# Mutations in a minibinder against a Methylobacterium transcriptional regulator

The target is a transcriptional regulator from Methylobacterium.

Target sequence: MTGRPRTDFLARVRESWPDPPDWVVALAEACTSKTQGEVARLIGYSPSAVSATLANKYTGDVAEIAERTRGAFLGQHVVCPRKGRMRRDVCMAWQAKPFAQTSSDRVAMFHACRSGCPHSRLKEG

Starting binder sequence: GLSKKEQLQLLKPEVMKKFEEKMDNYLKGYPEFSEKELDEILADFQYLIFDEVILKNVKLEKPSDYDIVDEFFEEVIKEFKKEFYKKRQ

The predicted pose of the binder on its target:
């Protein structure tokens, strides 16, 4: 493995993005250290969508892929109204938990995420 | 107009040729590799070929278009590996 030619994702990003944001650089670095398929899985996108993003040609919701990338690779944080500063992926995990009375913390977080939290992505059905 | 799948099928001979060219060039410097290394090499080639051929010739407009492209490359790589191993028996 040592010495075989590898794709230089950072060089490709610099060619495609006039002023690449930190999350695009992080995405390229992740693709260097992991496979592109693994990176895509970690952020919940297809491998081709990751490739298009690195090429500055993704036609979907760029803000969403940026948020997922920051959460996965830059440790992007939110300020939770109840628990304070936390990683975005931890915040999303709390939002996804169904109601349960396993602990007072679990009950409180369930309600906090549904009581006007600015980071909530939950929708009443 | 042609569906994305039809557009990709028209490009398939060019894509296959690109895989062959990149592999031939790679083998000049690195003639031996494991099965895992082959998968990694082909994934690198896929990234390059996607940019060099697909993005220049196919407009990807919605999320499902990217899934179609991924399915196409799975087909192409499977076919390429089959021919590659056949030549090396």
């Amino acid at each position: 493995m040592t010495g075989r030619p590898r794709t230089d994702f950072l060089a490709r990003v610099r060619e495609s993005w006039p002023d690449p944001p930190d999350w695009v650089v992080a995405l390229a670095e992740a693709c260097t250290s992991k496979t592109q398929g693994e990176v895509a899985r970690l952020i919940g996108y297809s491998p081709s969508a990751v490739s298009a993003t690195l090429a500055n040609k993704y036609t979907g919701d760029v803000a969403e892929i940026a948020e997922r990338t920051r959460g996965a690779f830059l440790g992007q944080h939110v300020v939770c109204p109840r628990k304070g500063r936390m990683r975005r992926d931890v915040c999303m995990a709390w939002q996804a938990k169904p109601f349960a009375q396993t602990s007072s913390d679990r009950v409180a977080m369930f309600h906090a995420c549904r009581s006007g939290c600015p980071h909530s992505r939950l929708k009443e059905g | 107009g042609l569906s994305k799948k039809e557009q990709l099928q028209l490009l398939k001979p060019e894509v296959m040729k690109k895989f062959e060219e990149k592999m031939d060039n790679y083998l000049k410097g690195y003639p031996e590799f494991s099965e895992k290394e082959l998968d990694e090499i082909l994934a690198d080639f896929q990234y390059l070929i996607f940019d060099e051929v697909i993005l220049k010739n196919v407009k990807l407009e919605k999320p499902s278009d990217y899934d179609i492209v991924d399915e196409f490359f799975e087909e192409v790589i499977k076919e390429f590996k089959k021919e590659f191993y056949k030549k090396r028996q």

All structures and effects on binding described here are computed predictions, not measurements.

## Binder helix 1 and the contacts around target R12

The first variant changes the binder from Y to L at position 26 and from D to M at position 51. Predicted binding remains comparable to that of the starting design, which is retained. In helix 1, L26 keeps the tyrosine's contact with target P5 but loses target R4. In helix 2, D51 only grazes target R12 and A55, whereas M51 rests against A55. Elsewhere, binder D44 gains a hydrogen bond to the target T7 backbone and loses its salt bridge to R6, so gains and losses may cancel.

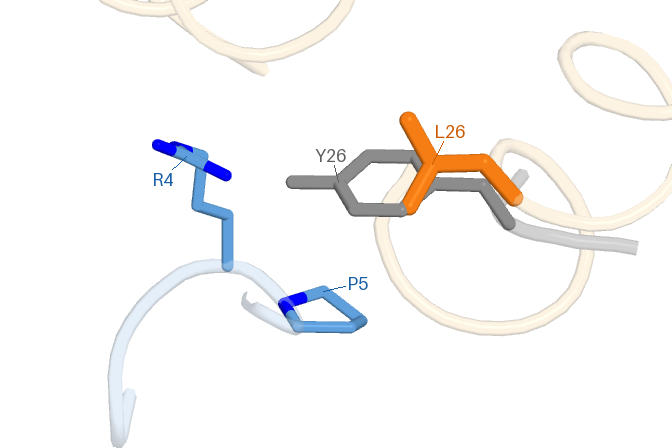
Y to L at position 26, with the old side chain in gray, the new one in orange and target R4 and P5 in blue. These views use one predicted model apiece and draw its polar contacts as dashes; the text follows the consensus of the predictions, so the two can differ.

The variant with D to E at position 24 behaves in the model as a binder equivalent to the start and is set aside. Neither acid makes a lasting target contact from this helix 1 site.

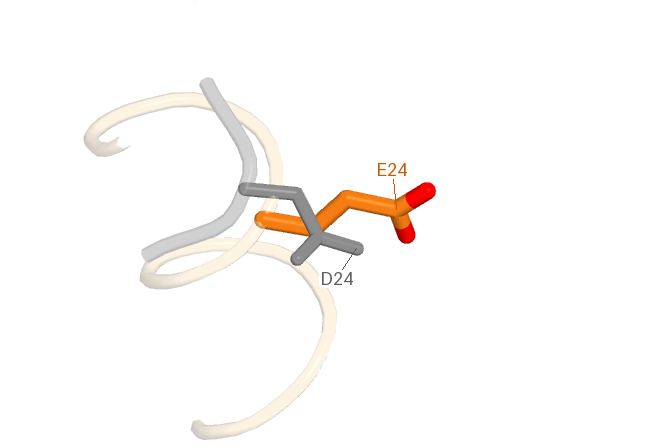
D to E at position 24, with no target residue near enough to show.

Mutating L to E at position 48 appears to boost predicted binding. The helix 2 leucine only brushes target T7 and R12, while glutamate lies against both and hydrogen bonds to T7. An acid probably suits this polar, positively charged patch better than a hydrocarbon. Binder D44 also gains a hydrogen bond to the target T7 backbone. This becomes the best design so far.

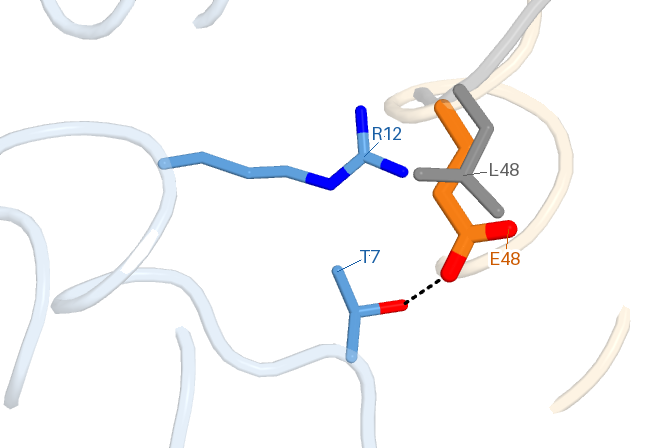
L to E at position 48, beside target T7 and R12.

The next variant combines D to Y at position 44 with E to N at position 48. It is predicted to hurt binding severely and is discarded. Y44 lies along target P5, R6 and T7, but lacks the aspartate's salt bridge to R6 and hydrogen bond to the T7 backbone. N48 bonds to target R12 instead of T7, and binder E40 loses its salt bridge to target R4. Removing two acids beside an arginine-rich loop is a likely cause, though their shares cannot be separated.

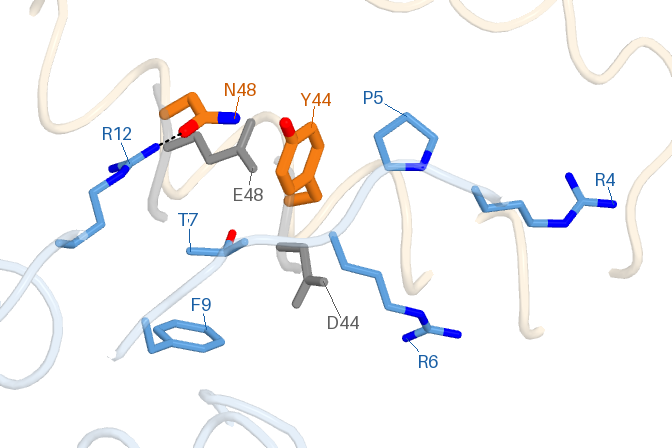
D to Y at position 44 and E to N at position 48, with target R4, P5, R6, T7, F9 and R12.

As a result of D to M at position 51 alone, predicted affinity falls, so D51 stays. In the best design so far, it forms a salt bridge with target R12. Methionine trades this for contact with target A55, and binder E52 loses its own bridge to R12. The starting design lacks the D51 bridge, which may explain why the first variant tolerates methionine.

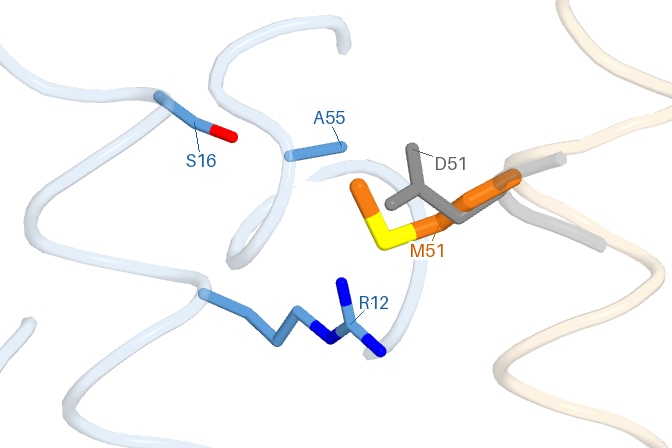
D to M at position 51, near target R12, S16 and A55.

## The middle of binder helix 2 and the flanking sites

After Y to L at position 26 and Y to F at position 47, predicted binding improves, and both mutations are carried forward. F47 keeps the tyrosine's contacts with target T7, F9, R12, S51 and L54 and adds Q36, while L26 again touches only target P5. The partly hydrophobic site around position 47 may prefer a ring without a hydroxyl, but neither mutation is tested alone.

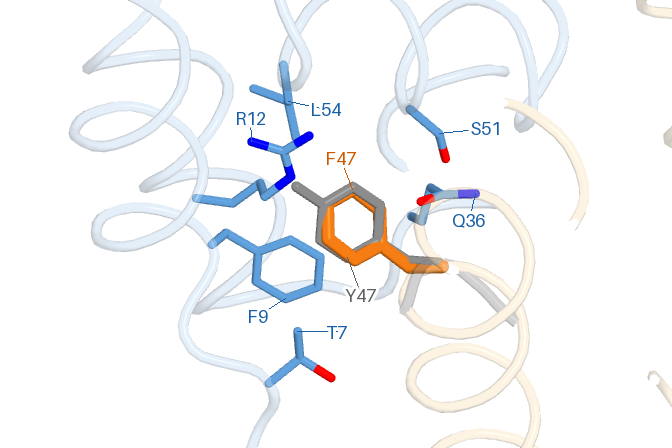
Y to F at position 47, among target T7, F9, R12, Q36, S51 and L54.

The variant with G to D at position 29 is modelled as equivalent to the best design so far and is not adopted. Neither residue engages the target steadily from this end of helix 1.

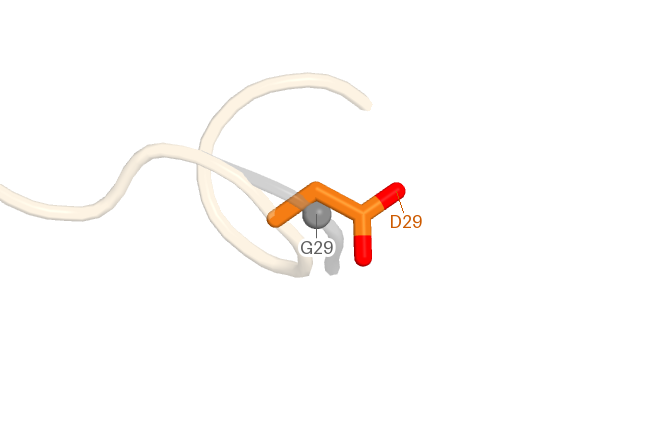
G to D at position 29, with no target residue close enough to draw.

In the model, L to I at position 55 appears to be neutral, and leucine is retained. L55, in helix 2, skims target A55 and K57, whereas isoleucine settles against A52 and K57. The closer contact brings no evident benefit.

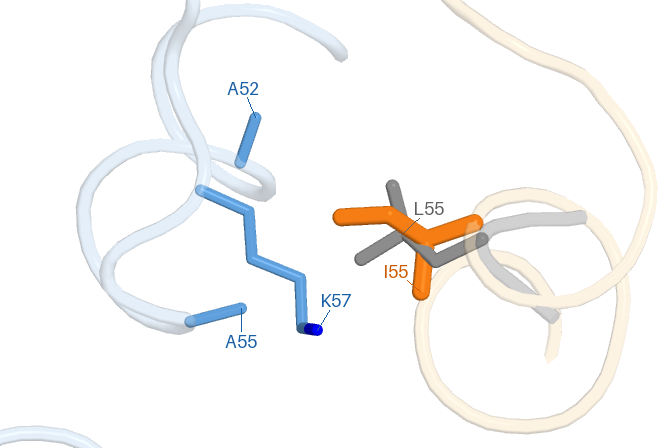
L to I at position 55, near target A52, A55 and K57.

Another variant pairs D to E at position 51 with D to M at position 67. It leaves predicted binding essentially unchanged, and neither mutation is kept. E51 preserves the salt bridge to target R12, suggesting that charge matters more here than length. In helix 3, M67 gives up only the aspartate's marginal contact with target S46.

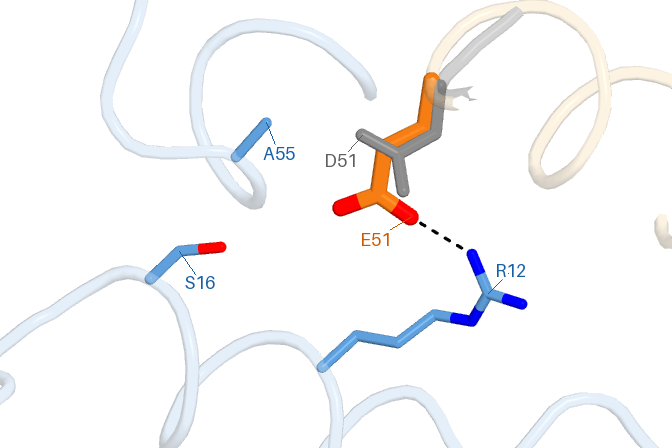
D to E at position 51, near target R12, S16 and A55.

With L to I at position 26 and E to T at position 48, computed affinity drops, and the variant is set aside. I26 touches target P5 as leucine does, but the short T48 loses the hydrogen bond to target T7. Binder D44 also loses its salt bridge to target R6, although binder E40 gains one. The contacts point toward position 48 without isolating it.

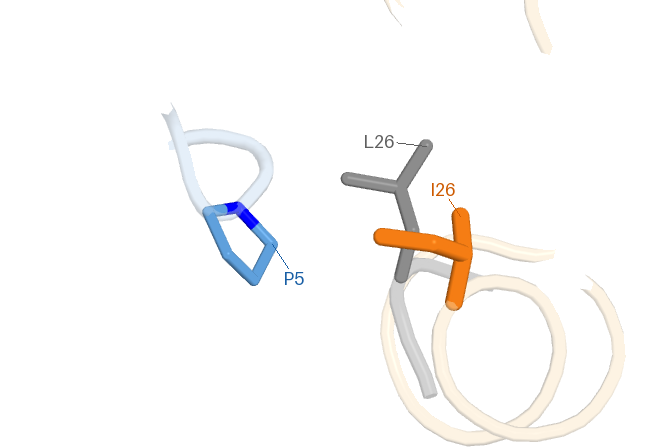
L to I at position 26, against target P5.

## Binder helix 2 along the target helices and N-terminal loop

Predicted binding improves after A to E at position 43 and S to K at position 64, giving a new best design so far. A43 has no stable target contact, whereas glutamate reaches target T35 and hydrogen bonds to both it and the G37 backbone. Target G37 lies near the start of a helix, where exposed backbone amides generally welcome a carboxylate. Position 64, in helix 3, has no steady target contact before or after, so E43 is the likelier contributor, though it is not tested alone.

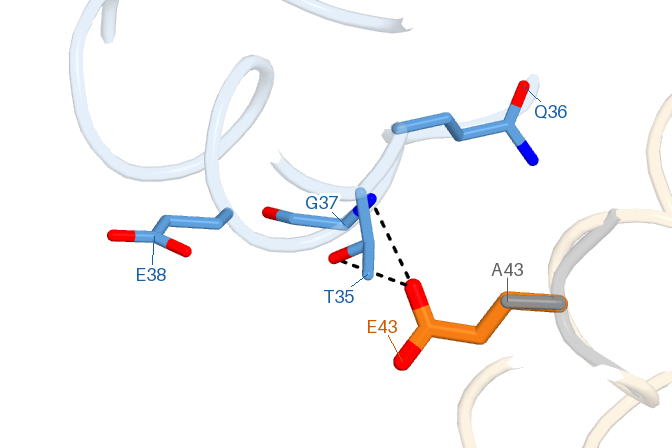
A to E at position 43, beside target T35, Q36, G37 and E38.

The variant with Y to M at position 30 and F to Y at position 50 behaves as a compromised binder in the model and is dropped. The binder's loop residue Y30 covers target G3, R4 and P5, while methionine reaches only R4. Y50 keeps the contacts with target S48, S51 and A52 and adds a hydrogen bond to the S48 backbone. Reduced loop coverage, or the cost of burying a hydroxyl, may outweigh that bond.

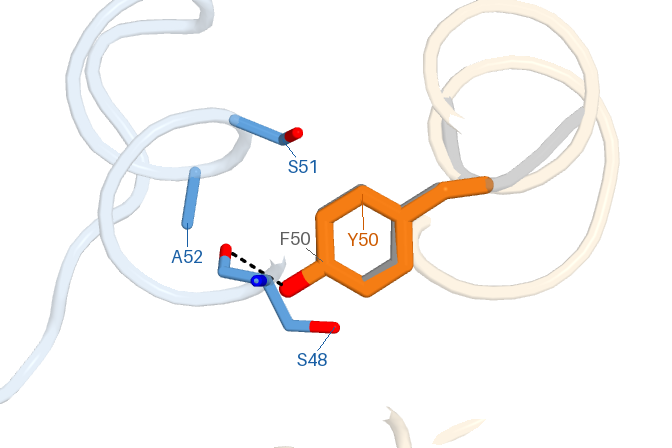
F to Y at position 50, against target S48, S51 and A52.

Combining E to W at position 48 with F to L at position 50 appears to compromise predicted binding, and neither is retained. W48 still hydrogen bonds to target T7 and also touches R12, but carries no charge. L50 loses contact with target A52. Binder E43 also loses its hydrogen bond to target T35, and binder D44 its salt bridge to target R6. Either the missing acid or the missing ring at position 50 could be responsible.

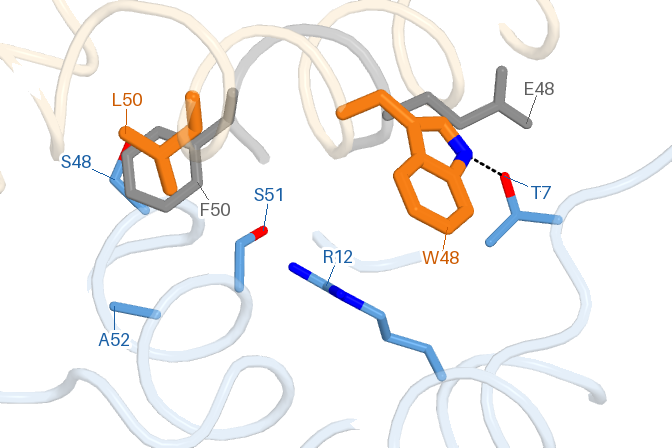
E to W at position 48 and F to L at position 50, with target T7, R12, S48, S51 and A52.

The next mutation is E to R at position 37. It hurts predicted binding, so glutamate stays. E37 only grazes target R4, and arginine finds no steady partner, so direct contacts do not explain the result. Repulsion from the target's positively charged loop is one possibility.

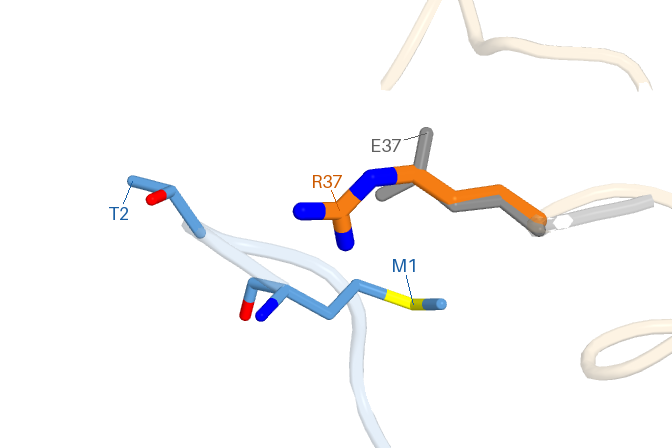
E to R at position 37, near target M1 and T2.

As a result of E to T at position 43 and L to D at position 55, predicted affinity falls sharply, and the variant is discarded. T43 touches target Q36 but loses the hydrogen bonds to T35 and G37. D55 gains a salt bridge to target K57, which does not rescue the pair. This fits a need for glutamate's reach at position 43, although D55 may carry its own cost.

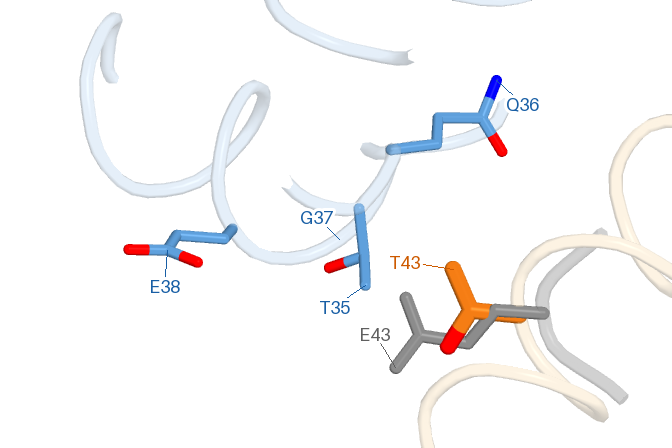
E to T at position 43, beside target T35, Q36, G37 and E38.

After I to Y at position 41 and D to E at position 51, modelled binding deteriorates, and neither is kept. Y41 still contacts target R4, and E51 still pairs with target R12. However, binder D44 loses its salt bridge to target R4, and binder E43 its hydrogen bond to target T35. Since an earlier variant tolerates E51, the bulky tyrosine is the more probable cause.

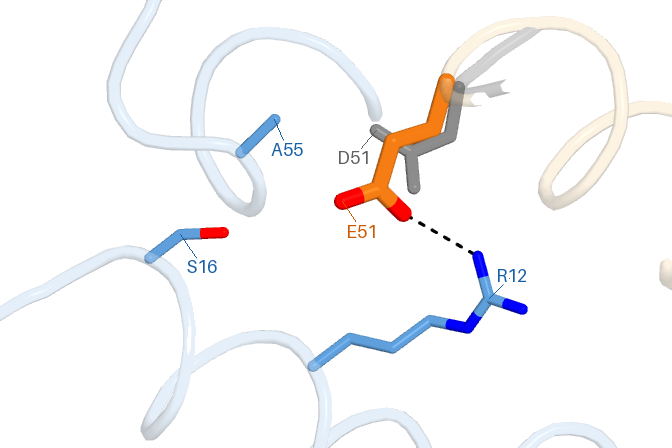
D to E at position 51, with target R12, S16 and A55.

## The whole interface

The best design overall carries L26, E43, F47, E48 and K64, and is predicted to bind far better than the start, with a confidently modelled interface.

Final binder sequence: GLSKKEQLQLLKPEVMKKFEEKMDNLLKGYPEFSEKELDEILEDFQFEIFDEVILKNVKLEKPKDYDIVDEFFEEVIKEFKKEFYKKRQ

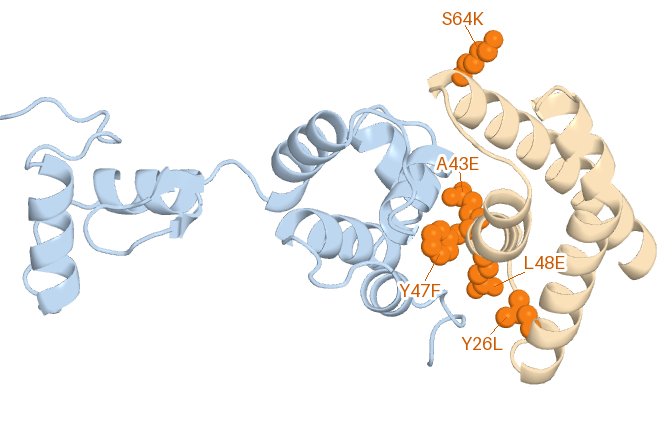
The final complex, with the target in pale blue, the binder in pale orange and the mutated side chains as orange spheres.

The predictions favor an acidic face on binder helix 2. E40 and D44 pair with target R4, D44 also with target R6, and an acid at position 51 with target R12. Binder E48 hydrogen bonds to target T7, and binder E43 to target T35 and the G37 backbone.

They also favor phenylalanines at binder positions 47 and 50 against the target helices, with L26, Y30 and I41 along the target's N-terminal loop. Binder L60, Y66, V69 and D70 contact the target around S48 and T59 in both the starting and final designs, but alternatives there are untested.

The predictions disfavor a positive charge at binder position 37 and removal of an established salt bridge at position 51. On the less direct evidence of paired mutations, they also argue against losing the acids at 43, 44 and 48, replacing Y30 or F50, and adding bulk at 41.